The target is a bacterial HTH arsR-type domain-containing protein.

Target sequence: MHAQVCSVLSNAKRLEIIGLLREGEKTAGDLTKEMGIPKANVSQQLTVLRDKGILTSRREGRRIYYRLSFPKMLKAYDLLRQVLLERLQEQGDAAALIRGKSHE

Starting nanobody, numbered sequentially along the chain: QVKLQESGGGLVQPGESLTLSCAVSVRTFTDYLMGWYRQAPGKQREMVASILASGKTKYLDSVKGRFTVSRDNTKNTVKLQMNSLKPEDTAIYYCNALGLKGLIPVNYWGQGTQVTVSS

Predicted structure:
Amino acid sequence: MHAQVCSVLSNAKRLEIIGLLREGEKTAGDLTKEMGIPKANVSQQLTVLRDKGILTSRREGRRIYYRLSFPKMLKAYDLLRQVLLERLQEQGDAAALIRGKSHE
Amino acid sequence: QVKLQESGGGLVQPGESLTLSCAVSVRTFTDYLMGWYRQAPGKQREMVASILASGKTKYLDSVKGRFTVSRDNTKNTVKLQMNSLKPEDTAIYYCNALGLKGLIPVNYWGQGTQVTVSS
Repeated sequence: MHAQVCSVLSNAKRLEIIGLLREGEKTAGDLTKEMGIPKANVSQQLTVLRDKGILTSRREGRRIYYRLSFPKMLKAYDLLRQVLLERLQEQGDAAALIRGKSHE
Repeated sequence: QVKLQESGGGLVQPGESLTLSCAVSVRTFTDYLMGWYRQAPGKQREMVASILASGKTKYLDSVKGRFTVSRDNTKNTVKLQMNSLKPEDTAIYYCNALGLKGLIPVNYWGQGTQVTVSS
């Protein structure tokens, strides 16, 4: 349990999936569109998360819908985000060096 | 998708004050570290002030005591109160939102607003 949860928390793509499922269940297709990465990669991450018990799934016709097994995972996710943003503020200029949209 | 719109820039005399405002269009404003950056001609963009959703602030040393950043988490706005302006404060001021996609930092920038303090 501990090692499986830590493995989830150490992978940015898995954490992104967790965040996207905040408001409800989604298919692999939905997640692929939102994440902008290859569907095979998304499907691999979903399989890992389901095998670790982080996600559950249900079948409706030919579609598989994924959802969070533990809504409390969102609280852990939000705390990690707050800690990271605090660290980036302390660094003083991280925003200037990070990928983002320029003015135009 | 994050949209940022600055306002409040202009031409002022030394010692005068300006308030910059940034309207932010996002789903969850409290997910973002908000900041003001400035860029003078020929210089690199530098952080002026930043503010976490909690209200914790950080300032560039040269503006401490003169500038105050604030945010309204219900109106999705960020303001920079600039008092005792000096010619060296002349720059384009940009609103910045620093968010996370997963745990990967992503910046969003406004178009900037010009502040000119006459010499």

All structures and binding effects described here, however plausible, were computed rather than measured.

The first variant combined Leu100Lys and Asn107Ile in the binder's CDR3, and the predicted effect was negative. Leu100 had lain against target Arg81, Leu84 and Leu85, with a backbone hydrogen bond to Arg81, whereas lysine kept only the Leu84 contact. A positive charge probably suited this patch of leucines and arginine poorly. Ile107 still met target Ala95 but lost Ile98. The starting nanobody remained the best design so far.

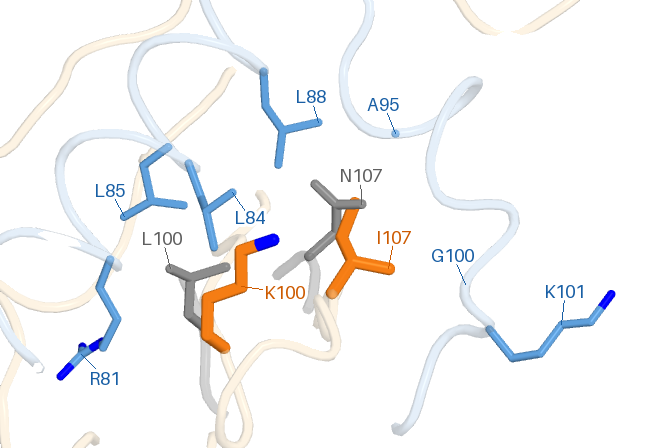
Leu100Lys and Asn107Ile near target Arg81, Leu84, Leu85 and Ala95, with old side chains gray, new ones orange and target residues blue. Throughout, dashed lines are the polar contacts of just the one model drawn; the description keeps to bonds found in a majority of the models.

With Lys101Arg, Gly102Phe and Asn107Pro, all in CDR3, computed binding went up. Gly102 had only grazed the target, but phenylalanine packed against target Ala12, Lys13, Glu16 and Met35 and made a backbone hydrogen bond to Glu16. Position 101 traded a salt bridge with target Glu16 for hydrogen bonds to the backbone of Glu34 and Met35, while Pro107 rested on target Ala96. The ring plausibly filled unused space, although its share of the gain was not isolated. All three substitutions were carried forward.

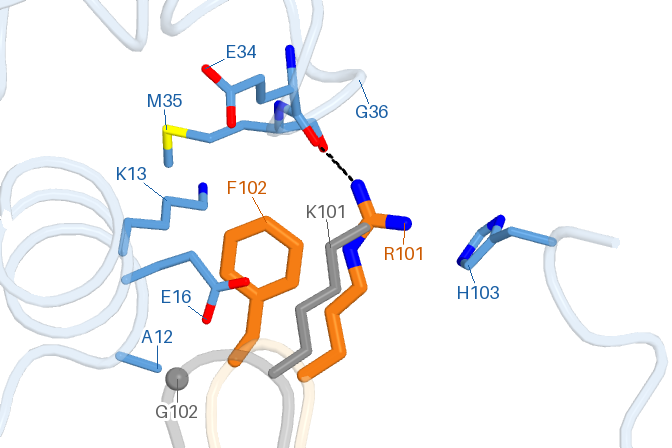
Gly102Phe and Lys101Arg beside target Ala12, Lys13, Glu16, Glu34 and Met35.

Met34Leu in CDR1, paired with Arg101Glu, was predicted to be deleterious. Binder position 34 had no steady target contact with either side chain. Glu101 lost the arginine's hydrogen bonds to the backbone of target Glu34 and Met35, and merely brushed the target's own Lys101. Glutamate cannot donate such bonds through its side chain, which probably contributed, and the pair was dropped.

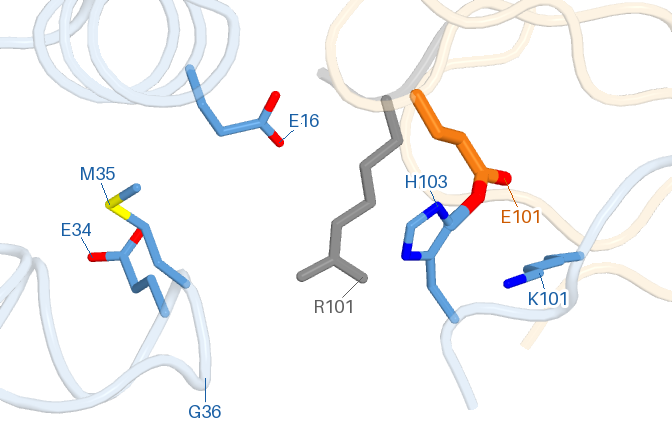
Arg101Glu near target Glu16, Glu34 and Met35.

The next variant carried Tyr32Met in CDR1 with Leu52Val and Thr57His in CDR2, and was predicted to be neutral. Binder positions 32 and 57 hardly reached the target before or after. The shorter Val52 kept target Glu86 but gave up Leu85 and Gln89, while binder Leu98 picked up target Ala95. The trimmed contacts seemed tolerable, but the best design so far stayed unchanged.

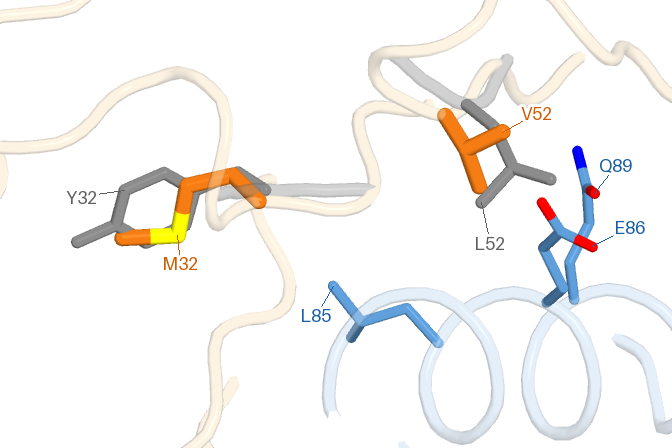
Leu52Val and Tyr32Met near target Leu85, Glu86 and Gln89.

When Asp31Ser in CDR1 was combined with Leu100Met, the modelled interface deteriorated sharply. Asp31 had formed a salt bridge and a backbone hydrogen bond with target Arg81, and the uncharged serine only leaned against it. Met100 still covered target Arg81, Leu84 and Leu85, but binder Phe102 lost target Ala12 and Lys13. The missing charge pair and a disturbed CDR3 could both have mattered, and neither substitution was kept.

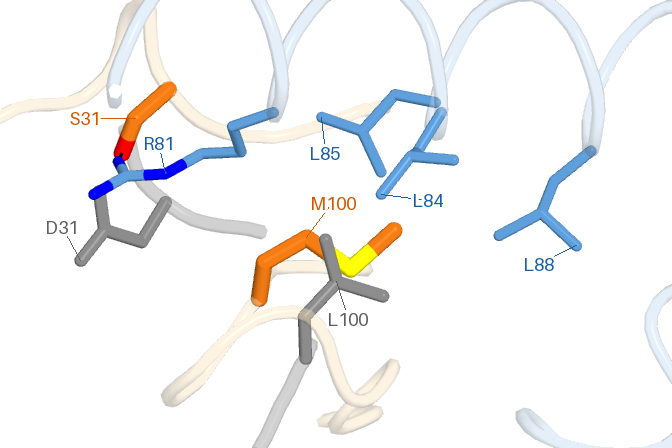
Leu100Met and Asp31Ser beside target Arg81, Leu84, Leu85 and Leu88.

Leu100Met together with Phe102Asn had a negative predicted effect. Methionine again retained the leucine's packing partners. Asn102 touched target Ala12 and Glu16 and hydrogen-bonded to the Glu16 backbone, but no longer reached Lys13 or Met35, and the binder shifted on the target. A small polar amide appeared to be a poor replacement for a broad ring, so the variant was set aside.

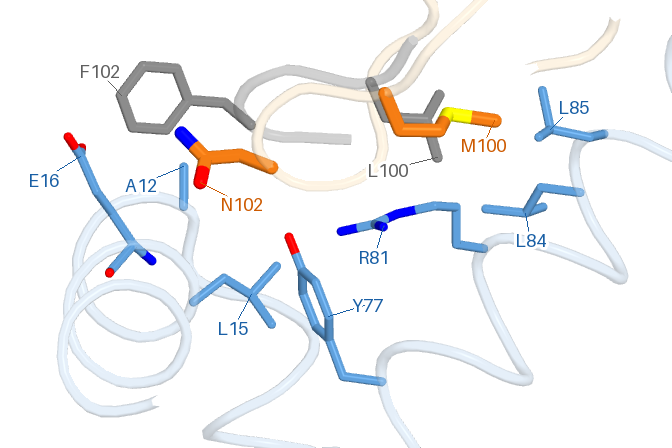
Phe102Asn and Leu100Met with target Ala12, Glu16, Arg81, Leu84 and Leu85.

Computed binding went down with Tyr32Asn and the CDR3 substitution Leu103Thr. Position 32 remained in only glancing contact with target Leu85. Leu103 had nestled against target Ala12 and Leu15, whereas threonine left them and touched Leu84. The shorter, more polar side chain probably filled this hydrophobic site less well, and the earlier residues stayed.

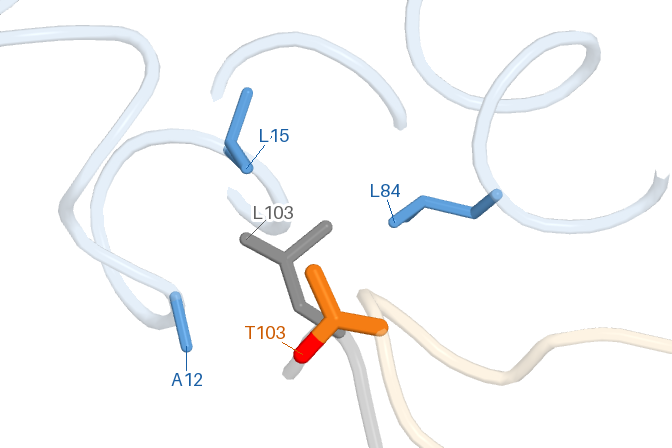
Leu103Thr near target Ala12, Leu15 and Leu84.

For Leu52Glu with Tyr108Lys in CDR3, the predicted effect was strongly negative. Glu52 lost the leucine's contact with target Leu85 and placed a negative charge close to target Glu86. Binder position 108 made no lasting contact in either form. Because valine had been tolerated at 52 without touching Leu85, charge repulsion was a likelier cause than lost packing. The variant was discarded.

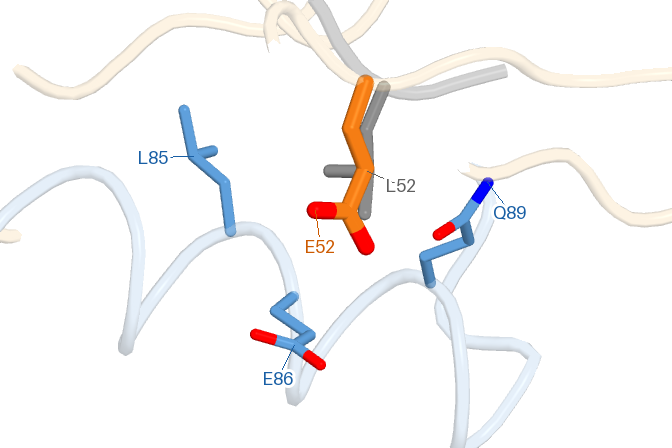
Leu52Glu beside target Leu85, Glu86 and Gln89.

Ile51Val in CDR2 and Tyr108Leu left computed binding essentially unchanged. Both side chains at binder position 51 only skimmed target Gln89, and position 108 stayed clear of the target. These positions seemed to contribute little directly, and the substitutions were not adopted.

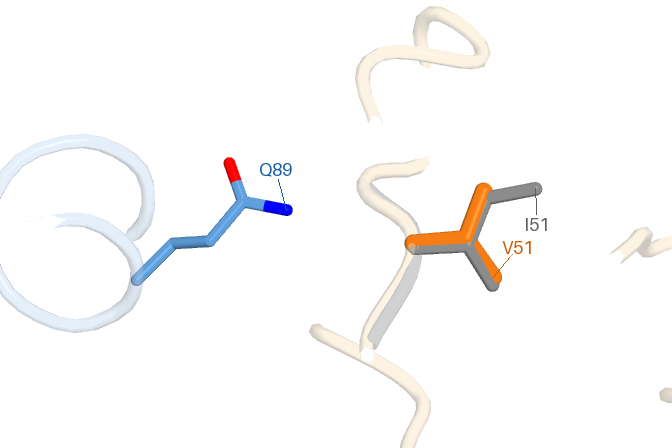
Ile51Val near target Gln89.

A CDR3 variant with Leu98Ala, Leu100Gln and Arg101Glu was predicted to be highly deleterious. Leu98 had packed against target Leu88 and Ala96, but alanine scarcely reached the surface. Gln100 brought a polar amide onto target Leu84 and Leu85, and Glu101 lost the hydrogen bonds to target Glu34 and Met35. The binder also moved, pulling its Asp31 off target Arg81. The cost could not be assigned to any one substitution, and none was retained.

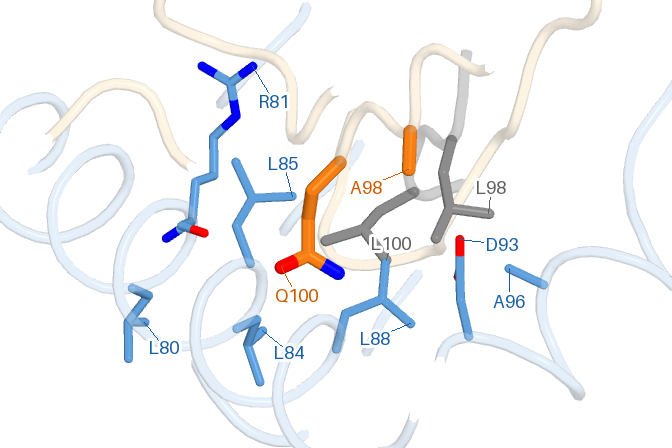
Leu100Gln and Leu98Ala near target Arg81, Leu84, Leu85, Leu88 and Ala96.

With Thr28Tyr in CDR1 and Leu103Met, the modelled interface improved. Thr28 had made no steady contact, whereas the larger tyrosine lay against target Arg22 and Glu23, and binder Asp31 gained a salt bridge to Arg22. The flexible Met103 kept target Leu15 and exchanged Ala12 for Leu80 and Arg81. Either the wider CDR1 footprint or the longer hydrophobic reach could have helped, and this variant became the best design so far.

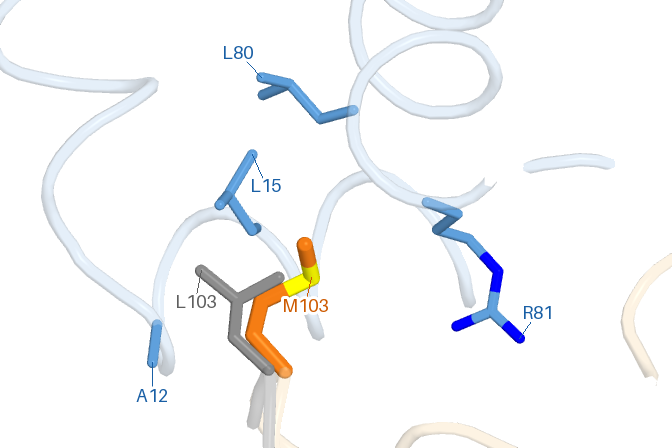
Leu103Met among target Ala12, Leu15, Leu80 and Arg81.

Two CDR1 substitutions, Arg27Leu and Leu33His, together sent computed binding down. Leucine at 27 abolished the arginine's salt bridge with target Glu23. His33 kept target Gln89 and added Leu85, but binder Leu98 lost its contact with target Leu88. The added packing apparently did not make up for these losses, and the pair was rejected.

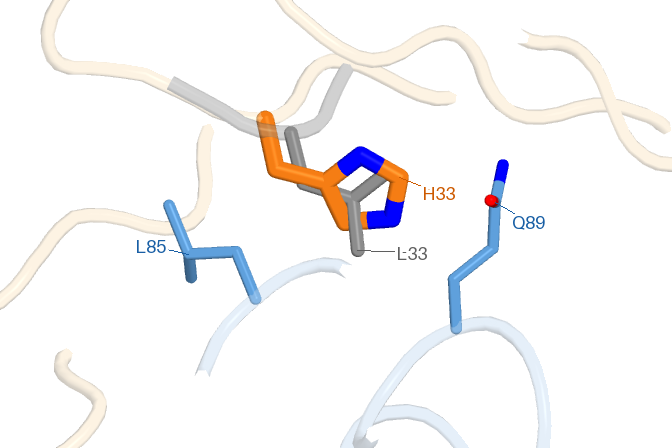
Leu33His beside target Leu85 and Gln89.

The predicted effect of Leu33Asp with Pro107Val was severely negative. Leu33 had rested on target Gln89, and Pro107 by then on target Ile98. The variant could not be placed on the target with confidence, so its contacts were unknown. Burying a carboxylate or removing the proline's constraint on the loop might have been responsible. Neither change was carried forward.

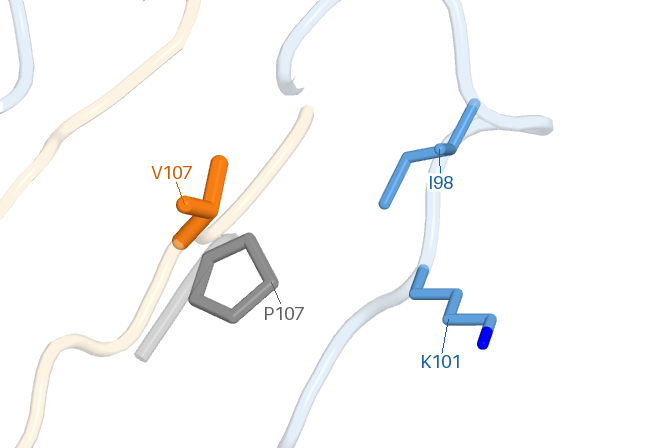
Pro107Val with target Ile98 and Lys101.

Computed binding fell steeply with Leu100Ala and Phe102Val. Alanine was left with only faint contact to target Arg81, Leu84 and Leu85. Val102 kept target Glu16 but lost Ala12, Lys13 and Met35, along with the backbone hydrogen bond. Shrinking both side chains probably left CDR3 underpacked, and the best design so far stood.

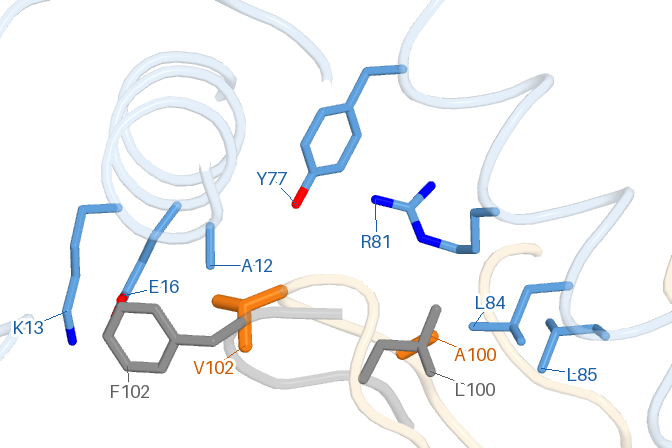
Phe102Val and Leu100Ala near target Ala12, Lys13, Glu16, Arg81, Leu84 and Leu85.

Leu100Ile and Ile104Glu, both in CDR3, were predicted to be beneficial. Isoleucine covered target Arg81, Leu84 and Leu85 as leucine had, though without the backbone hydrogen bond, so that bond was evidently dispensable. Position 104 had no steady target contact before or after, while binder Arg101 gained a salt bridge with target Glu16. The substitutions may have settled the loop differently, but the direct contacts did not explain the gain. Both were carried forward.

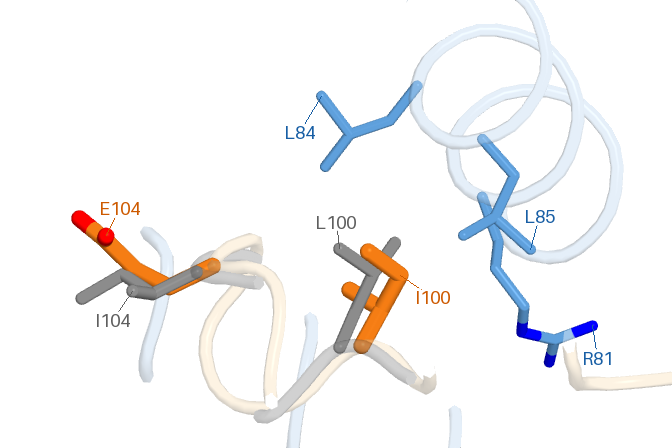
Leu100Ile and Ile104Glu with target Arg81, Leu84 and Leu85.

Combining Ser50Gln in CDR2 with Ile100Val had a neutral predicted effect. Gln50 replaced the serine's hydrogen bonds to target Gln89 with simple packing. Val100 still reached target Arg81, Leu84 and Leu85, suggesting that a slightly smaller branched side chain could serve there. The best design so far kept Ser50 and Ile100.

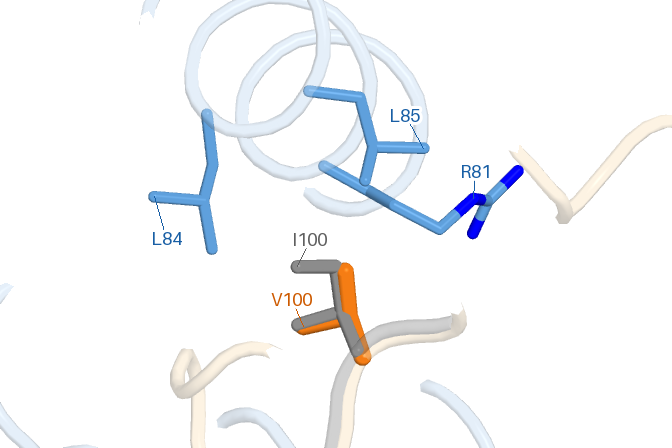
Ile100Val against target Arg81, Leu84 and Leu85.

The modelled interface deteriorated with Asp31Glu and Phe102Leu. The longer Glu31 kept the salt bridge to target Arg22 but lost the one to Arg81, and its charge lay close to target Asp78. Leu102 held on to target Lys13 and Glu16 but not Ala12 or Met35. Both substitutions preserved the general chemistry, so side-chain length and shape probably mattered. The variant was dropped.

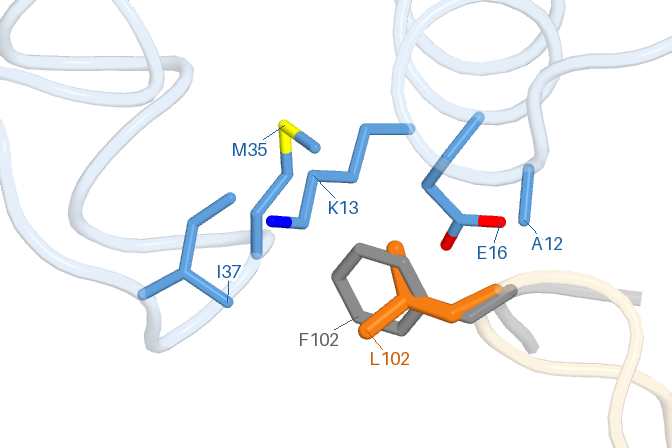
Phe102Leu near target Ala12, Lys13, Glu16, Met35 and Ile37.

Tyr28Phe, the CDR2 substitution Lys58Glu and Phe102Trp were jointly predicted to be deleterious. Phe28 packed against target Arg22 and Glu23 just as tyrosine had. Glu58 lost the lysine's hydrogen bonds to the backbone of target Gln89 and Glu90, and the bulkier Trp102 reached target Ile37 but left Ala12. Either the lost hydrogen-bond donor or the altered ring fit could have been costly, and none of the three was kept.

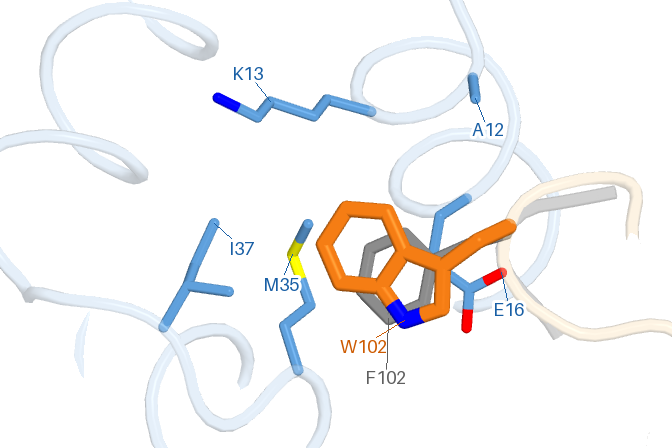
Phe102Trp among target Ala12, Lys13, Glu16, Met35 and Ile37.

With Leu33Glu and Leu98Trp, computed binding went down drastically. Leu33 had packed against target Leu85 and Gln89, and Leu98 against target Leu85, Leu88 and Ala94. No reliable binding arrangement emerged, as with the earlier variant carrying an acid at 33. A charge beside these leucines may have been unfavorable, and tryptophan may have been too large, but both explanations remained tentative. The variant was not adopted.

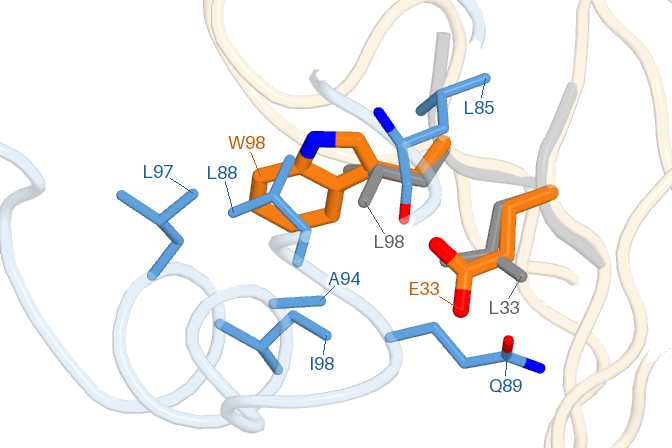
Leu98Trp and Leu33Glu, laid onto the earlier design's pose, near target Leu85, Leu88, Gln89 and Ala94.

The best design overall carried Thr28Tyr, Leu100Ile, Lys101Arg, Gly102Phe, Leu103Met, Ile104Glu and Asn107Pro. Its predicted binding was far better than that of the starting nanobody, and its interface was modelled with confidence.

Final sequence: QVKLQESGGGLVQPGESLTLSCAVSVRYFTDYLMGWYRQAPGKQREMVASILASGKTKYLDSVKGRFTVSRDNTKNTVKLQMNSLKPEDTAIYYCNALGIRFMEPVPYWGQGTQVTVSS

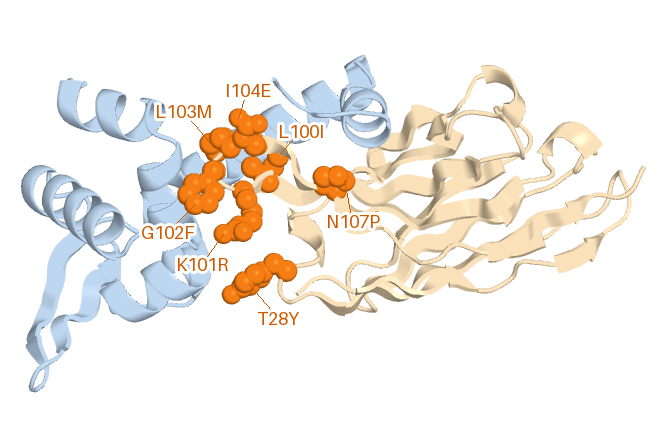
The whole final complex, with the target pale blue, the binder pale orange and side chains that differ from the start as orange spheres.

The predictions favored a hydrophobic CDR3 spread across the target's helices, though paired substitutions left individual contributions uncertain. They favored phenylalanine at binder position 102 against target Ala12, Lys13, Glu16 and Met35, and methionine at 103 against target Ala12, Leu15 and Leu80. A branched aliphatic residue suited position 100, over target Arg81, Leu84 and Leu85, with leucines at binder positions 33, 52 and 98 covering the stretch around target Leu85, Leu88 and Gln89.

Around this core, the preferred binder had an aromatic residue at 28 against target Arg22 and Glu23, and well-matched charges: Arg27 for target Glu23, Asp31 for target Arg22 and Arg81, Arg101 for target Glu16 and the Glu34 and Met35 backbone, and Lys56 and Lys58 for the region of target Gln89 and Glu90. The predictions disfavored variants with acids at binder positions 33, 52, 58 or 101, with lysine, glutamine, methionine or alanine at 100, with smaller residues at 98, 102 or 103, or with tryptophan at 98 or 102.